The target is an FeS cluster biogenesis domain-containing protein from Paenibacillus, possibly a single domain of it.

Target sequence: MMIQLTEAAEQKLKGKLSNSPGVIRLIHDSEGCGCVMSAVPGLEIIEQPGENDVALDTKASYPIYMSRNHEVFFEEALMLDLNSSGLHFRLSSTGQTYSTNVKLVDRRLKA

Starting nanobody, numbered sequentially along the chain: QVQLQESGGGLVQPGGSLRLSCAASGTVSSLKDMGWYRQAPGKERELVASIFSRGSTLYAESVEGRFTISRDNVKNTLYLQMNSLKPEDTAMYYCRDYDRGSWGQGTQVTVSS

Modelled complex:
């Protein structure tokens, strides 16, 4: 399973990583805001991959993971870019668009 | 602003070949993340192929092995070589610049005997 990022999406996501250690995880978010009716793709920033996380094949300058349990919800070849406004992440495959407004949640932040 | 102009479409018999071109003009120094999309009558626009600034490519499963995306950054032109064309490849083909969100106006490809 692979994911390719446009330069604009890669730069925007790298900016969210900032100075702190962290990795990107693509998820099938069934617990997100407004998602009680259906699951949507999401992006997380986590401190380190868990035991059940697998690395996606990518040429991005940082690793991107996915939970093994979520692989069934995605096709093999994925693309992450920005929507037409440049404000939101868009996730698609070669066969469909999953979302034009993929939420990014930084799980590293603690009070 | 970037302007995209597709060309090279036309009528072709099943099994034939076409090469589409997408010339970029305006305030553009090089092509980066680009793609080809197509839209058949009554259907949504779908991805055909993408090429990324880091050199990778993606193809729709229906065209993999038959179509080849490439770019020429000297000419600021994106290409789609389409071989072994089928009637289901009939569509309006659009070029897209992902980083700028720009679309071309399209070129018609018709595969019919």

All structures here are computed, and whether a substitution strengthens, weakens or preserves binding is likewise predicted rather than measured.

In the first round, the binder with S56Q is predicted to fall far short of the starting design, our initial reference. S56, in the binder's CDR2, lies against the target's Q4 and forms a hydrogen bond with it. Glutamine can also form hydrogen bonds, but its polar group sits at the end of a longer, more flexible side chain. The variant yields no reliable bound structure, so we cannot see what goes wrong, and S56 stays.

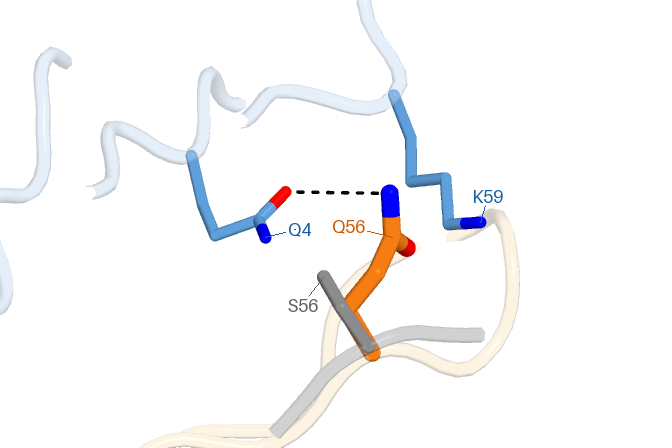
S56Q near target residues Q4 and K59, with the old side chain in gray, the new one in orange and the target's residues in blue. Here and below, any dashes link polar atoms that lie close in one sampled model; only those that persist from model to model count as bonds in the text.

The binder bearing S50A+S53F+G101H is expected to engage the target much less tightly than the reference does. In CDR2, S50 only grazes the target's M79 and S53 only grazes its E7, while G101 in CDR3 makes no lasting contact. The variant removes a hydroxyl and adds two rings where little was touching. Its placement on the target is too uncertain to assign blame to any one substitution, and the reference is unchanged.

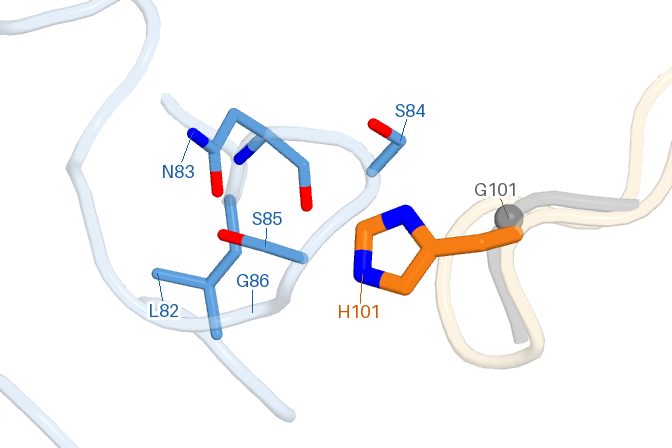
G101H, laid onto the reference's pose, beside target residues L82 to G86.

For S53F+R54N+G101H, the predicted binding outlook is positive. The binder's F53 lies against the target's T6, E7 and E10, where serine hardly reached E7. The binder's H101 rests on the target's N83 and S84 and forms a hydrogen bond to the N83 backbone. Meanwhile, R54N gives up a salt bridge to the target's E10, a hydrogen bond to its K59 backbone and contact with S61, leaving a light touch on K59.

A plausible reading is that the new ring contacts outweigh this loss, since even glutamates offer a ring some nonpolar carbon to lean on. The three substitutions share the credit, and this variant becomes the reference.

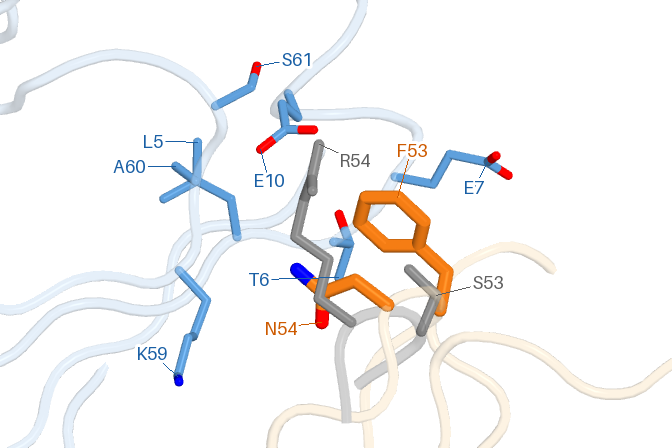
R54N and S53F among target residues T6, E7, E10, K59 and S61.

Bearing Y98Q+D99W+H101I, all in CDR3, the binder is predicted to bind far less strongly. Y98 covers the target's T6 and M79, whereas glutamine merely brushes D81. Isoleucine at 101 retains none of the histidine's contacts. Replacing D99 removes a negative charge near the target's E7, but the tryptophan finds no stable partner. The binder also settles differently, probably because CDR3 has lost its hold, and none of this is kept.

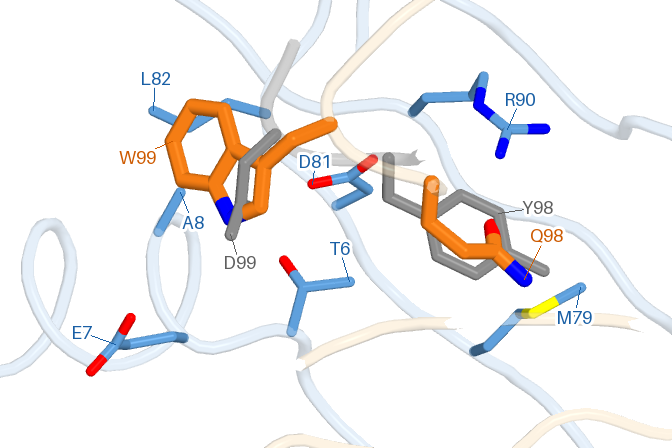
D99W and Y98Q with target residues T6, E7, A8, M79 and D81.

With F53S+N54R+D99M, the predicted direction of binding is sharply downward. The binder's R54 regains its salt bridge to the target's E10, but S53 leaves the T6, E7 and E10 patch almost uncovered. M99 sheds the charge near E7 without gaining a contact, and the binder moves on the target. H101 is still present, so it is not enough to sustain the improvement in this combination. The reference stands.

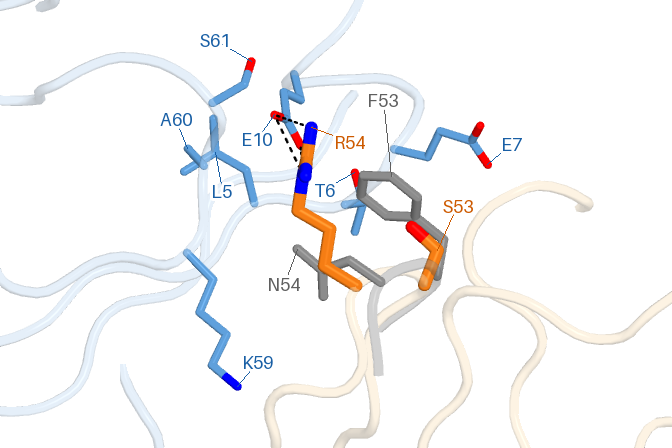
N54R and F53S near target residues T6, E7, E10 and K59.

What S56A does to predicted binding, relative to the reference, is reduce it greatly. In this reference, the binder's S56 rests against the target's K59. Alanine removes only the hydroxyl, yet no dependable complex emerges. That modest contact does not explain so large an effect, and serine is retained.

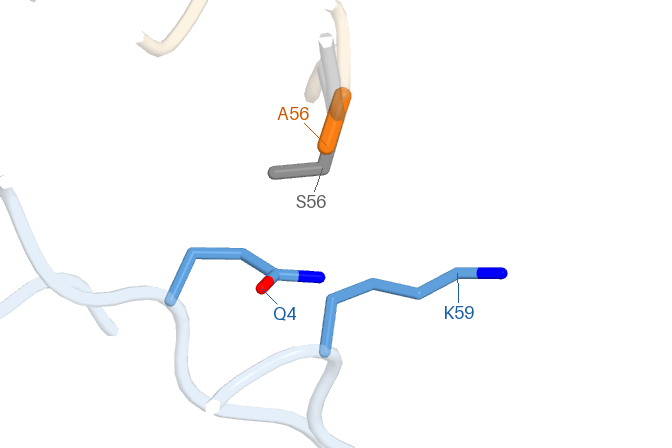
S56A, laid onto the reference's pose, next to target residues Q4 and K59.

The binder with S50A is predicted to outbind the reference. Serine and alanine at this CDR2 position both just reach the target's M79, and a methyl group may suit a methionine neighbor better than a hydroxyl does. Elsewhere, the binder's D99 no longer sits unfavorably close to the target's E7. The contacts change little, so the explanation is tentative. S50A joins the reference.

Notice that this design differs from the second round's variant only in having N54 instead of R54. Alongside A50, F53 and H101, the predictions strongly prefer asparagine, perhaps because a long arginine is hard to accommodate beside F53.

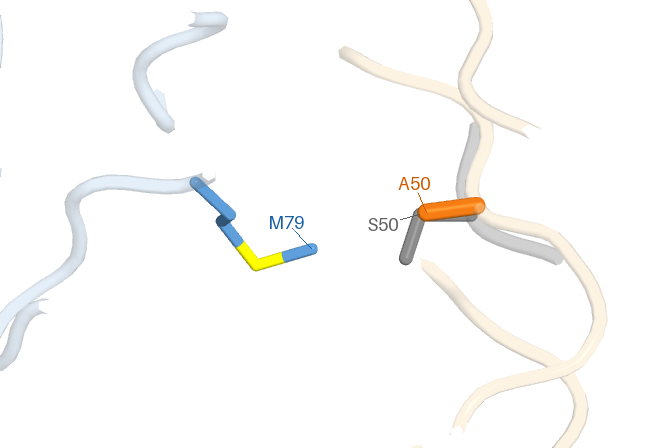
S50A beside the target's M79.

The binder bearing F53L+N54M+D99E is expected to hold the target far less tightly than the reference does. Leucine replaces the flat ring over the target's T6, E7 and E10. Methionine cannot reproduce the side-chain hydrogen bonding of N54, which in this reference bonds to the target's K59 backbone. Glutamate lengthens an acidic side chain that only skims the target's T6 and A8. Any of these could matter, but there is no trustworthy pose to inspect, and the variant is dropped.

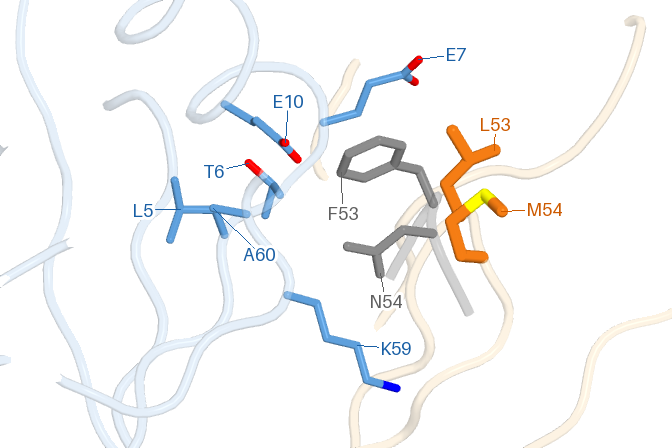
F53L and N54M with target residues T6, E7, E10 and K59.

For V28S, the predicted binding outlook is about neutral. Neither valine nor serine at this CDR1 position makes steady contact with the target, which is consistent with the lack of effect. The reference keeps V28.

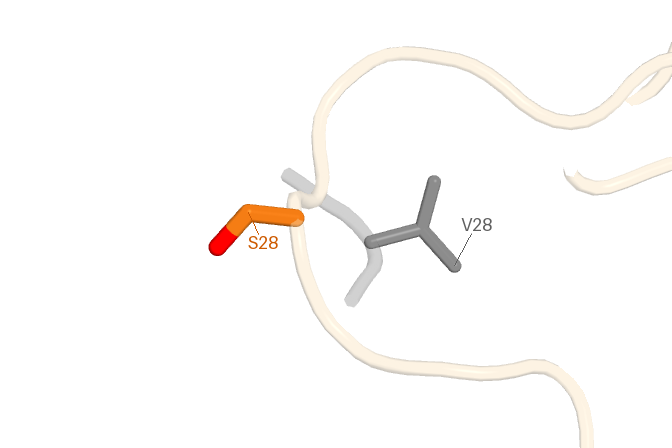
V28S, with no target residue close enough to be drawn.

Bearing F53S+N54R+H101G, the binder is predicted to bind much less strongly. This undoes the third round while keeping A50. The binder's R54 again pairs with the target's E10 and bonds to the K59 backbone, but the ring contacts at 53 and 101 are gone. The binder's D33 now lies near the like-charged E7 of the target, and framework residue L47 loses its backbone hydrogen bond to the target's T94. The salt bridge apparently cannot make up for all this, so the reference holds.

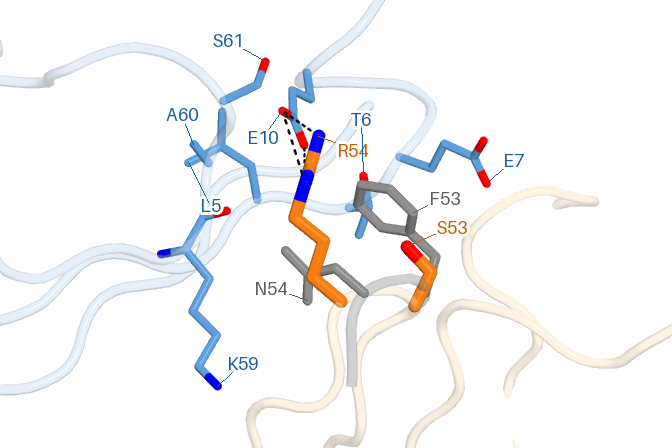
N54R and F53S among target residues E7, E10, K59 and S61.

With A50N+F52Y+Y59E, all in CDR2, predicted binding heads steeply downward. F52 sits centrally, against the target's Q4, L5, T6 and M79, and tyrosine adds a hydroxyl that might be buried there without a partner. Asparagine brings a larger, polar group toward M79, while glutamate replaces a tyrosine that brushes the target's T94. With no credible bound structure, these remain possible causes only. We keep the reference.

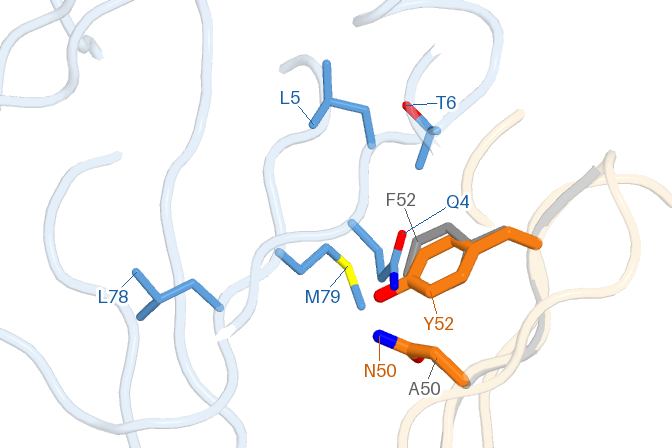
F52Y and A50N, laid onto the reference's pose, near target residues Q4, L5, T6 and M79.

What V28S+S56A+D99R does to predicted binding is improve it. The binder's A56 gives up serine's hydrogen bond to the target's Q4 but nestles against both Q4 and K59. Neither S28 nor R99 makes steady contact, and H101 loses its contact with the target's N83. Swapping aspartate for arginine might ease the approach to the acidic surface around the target's E7, although no salt bridge appears.

Recall that S56A alone was strongly disfavored in an earlier reference, and V28S alone was neutral. The effect of alanine at 56 therefore seems to depend on the rest of the binder, and the contacts do not show why. All three substitutions enter the reference.

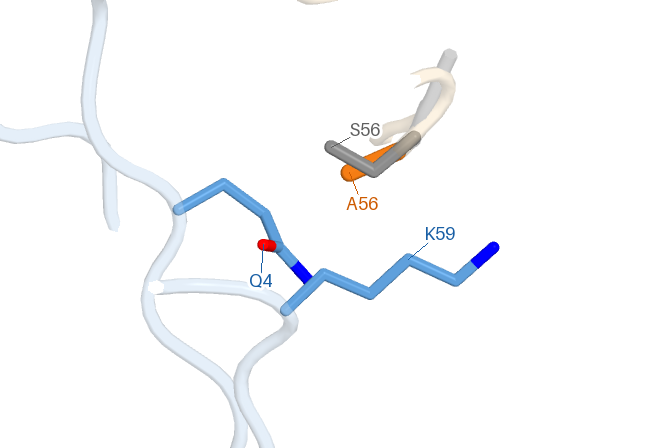
S56A between target residues Q4 and K59.

The binder with D33K+L58E+Y98L is predicted to underperform the reference by a wide margin. D33, in CDR1, lies against the target's T6 and forms a hydrogen bond to the backbone of E7, a role lysine is unlikely to reproduce. L58, in CDR2, covers the target's M2, Q4 and M79, a largely nonpolar patch that should be a poor home for glutamate. Leucine at 98 removes the ring that rests on M79. The variant cannot be placed with confidence and is set aside.

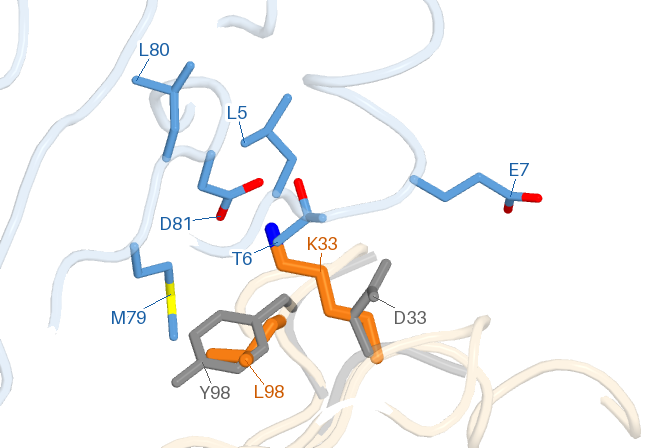
D33K and Y98L, laid onto the reference's pose, with target residues T6, E7, M79 and D81.

The binder bearing L58F is expected to engage the target less tightly than the reference does. Phenylalanine keeps the target's M2 and M79, loses Q4, and reaches A77, L78 and T94. The binder's A60 also comes to rest on T94. A wider set of contacts is thus no guarantee of improvement: leucine's branched shape may simply fit better between M2, Q4 and M79. L58 remains.

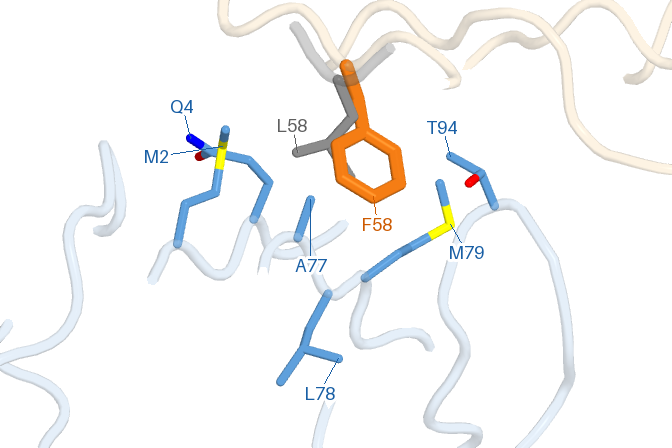
L58F with target residues M2, Q4, A77, L78, M79 and T94.

For F53W+Y59I+Y98R, the predicted binding outlook is strongly negative. Tryptophan still covers the target's T6, E7 and E10 and adds a hydrogen bond to its L5 backbone. Arginine at 98 trades contact with the target's M79 for a salt bridge to D81, but also approaches the positively charged R90. Isoleucine at 59 grazes the target's T94 and no longer reaches A77. The binder repositions, and its L47 loses the backbone bond to T94. The new polar contacts seem not to repay these costs, and the reference stays.

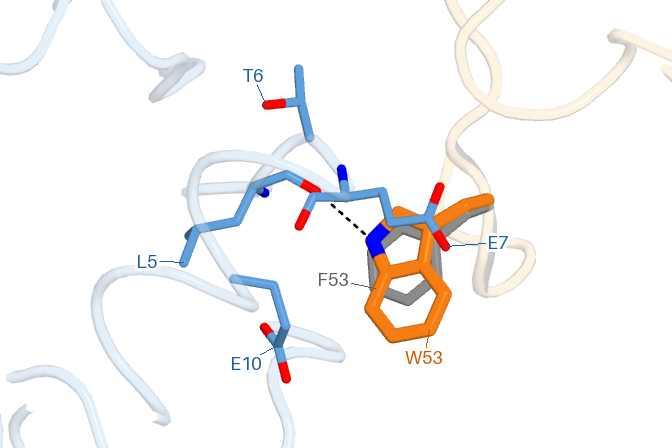
F53W against target residues L5, T6, E7 and E10.

Bearing F52Y+F53H+Y98V, the binder is predicted to bind far more weakly. The two phenylalanines, which together span the target from Q4 to E10 and reach M79, become more polar rings. Valine is probably too short to replace Y98 against M79. No well-defined complex results, so we cannot separate these effects, and none of the substitutions is adopted.

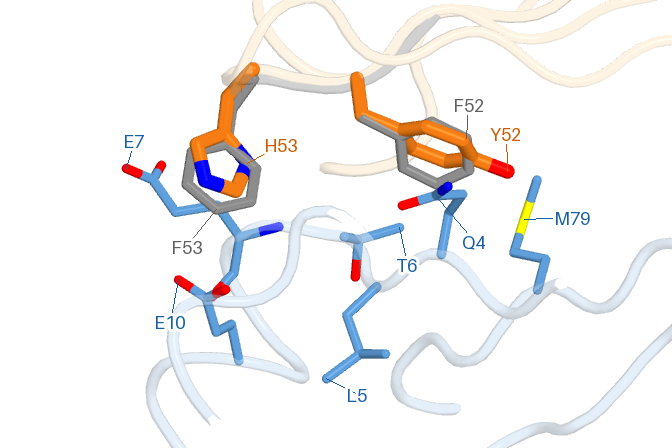
F52Y and F53H, laid onto the reference's pose, near target residues Q4, L5, T6, E7, E10 and M79.

With N54D+G55T+Y98F, the predicted direction is markedly downward. Aspartate at 54 still touches the target's K59, but loses the bond to its backbone and puts a negative charge near E10. T55 forms a hydrogen bond with K59, which glycine only skimmed, and F98 preserves the contact with the target's M79. However, the binder sits differently, and its L58 lifts away from M2, Q4 and M79. Charge repulsion or the loss of glycine's backbone flexibility could be responsible. The reference is unchanged.

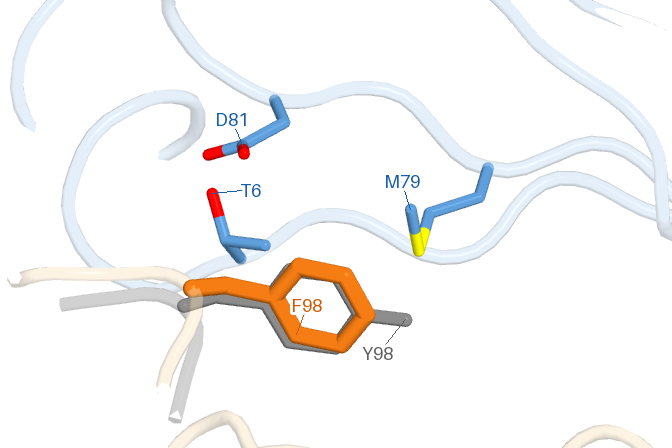
Y98F beside target residues T6, M79 and D81.

The best design is therefore the reference from the twelfth round, V28S+S50A+S53F+R54N+S56A+D99R+G101H. It is predicted to bind far better than the starting nanobody, with a confidently modelled interface.

Final sequence: QVQLQESGGGLVQPGGSLRLSCAASGTSSSLKDMGWYRQAPGKERELVAAIFFNGATLYAESVEGRFTISRDNVKNTLYLQMNSLKPEDTAMYYCRDYRRHSWGQGTQVTVSS

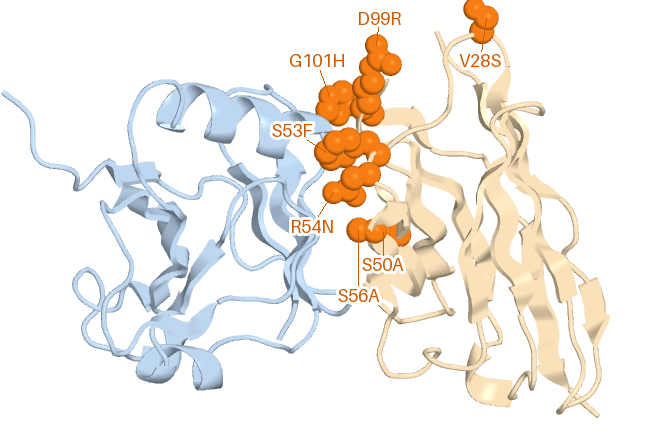
The final complex, with the target in pale blue, the binder in pale orange and the side chains that differ from the start as orange spheres.

For this target, the predictions favor a closely fitted, largely nonpolar CDR2. The binder's F52 covers the target's Q4, L5, T6 and M79, and F53 extends that cover to E7 and E10. Leucine is preferred to phenylalanine at 58, against M2, Q4 and M79. A short, neutral asparagine at 54 bonds to the K59 backbone. Alanine is favored at 50, and at 56 only in the context of the final design.

Around this core, the favored binder keeps K32 in a salt bridge with the target's E7, D33 bonded to the E7 backbone, and L47 paired with T94 through the backbone. CDR3 supplies rings, with Y98 on the target's M79 and H101 on S84. Binder positions 28 and 99 make no steady contact in the final model.

The predictions discourage charged or more polar replacements around M79 and T6, acidic side chains near the target's E10, and giving up a ring contact in exchange for a salt bridge. Most of these warnings come from combined substitutions, so they are firmer as a pattern than as verdicts on single residues.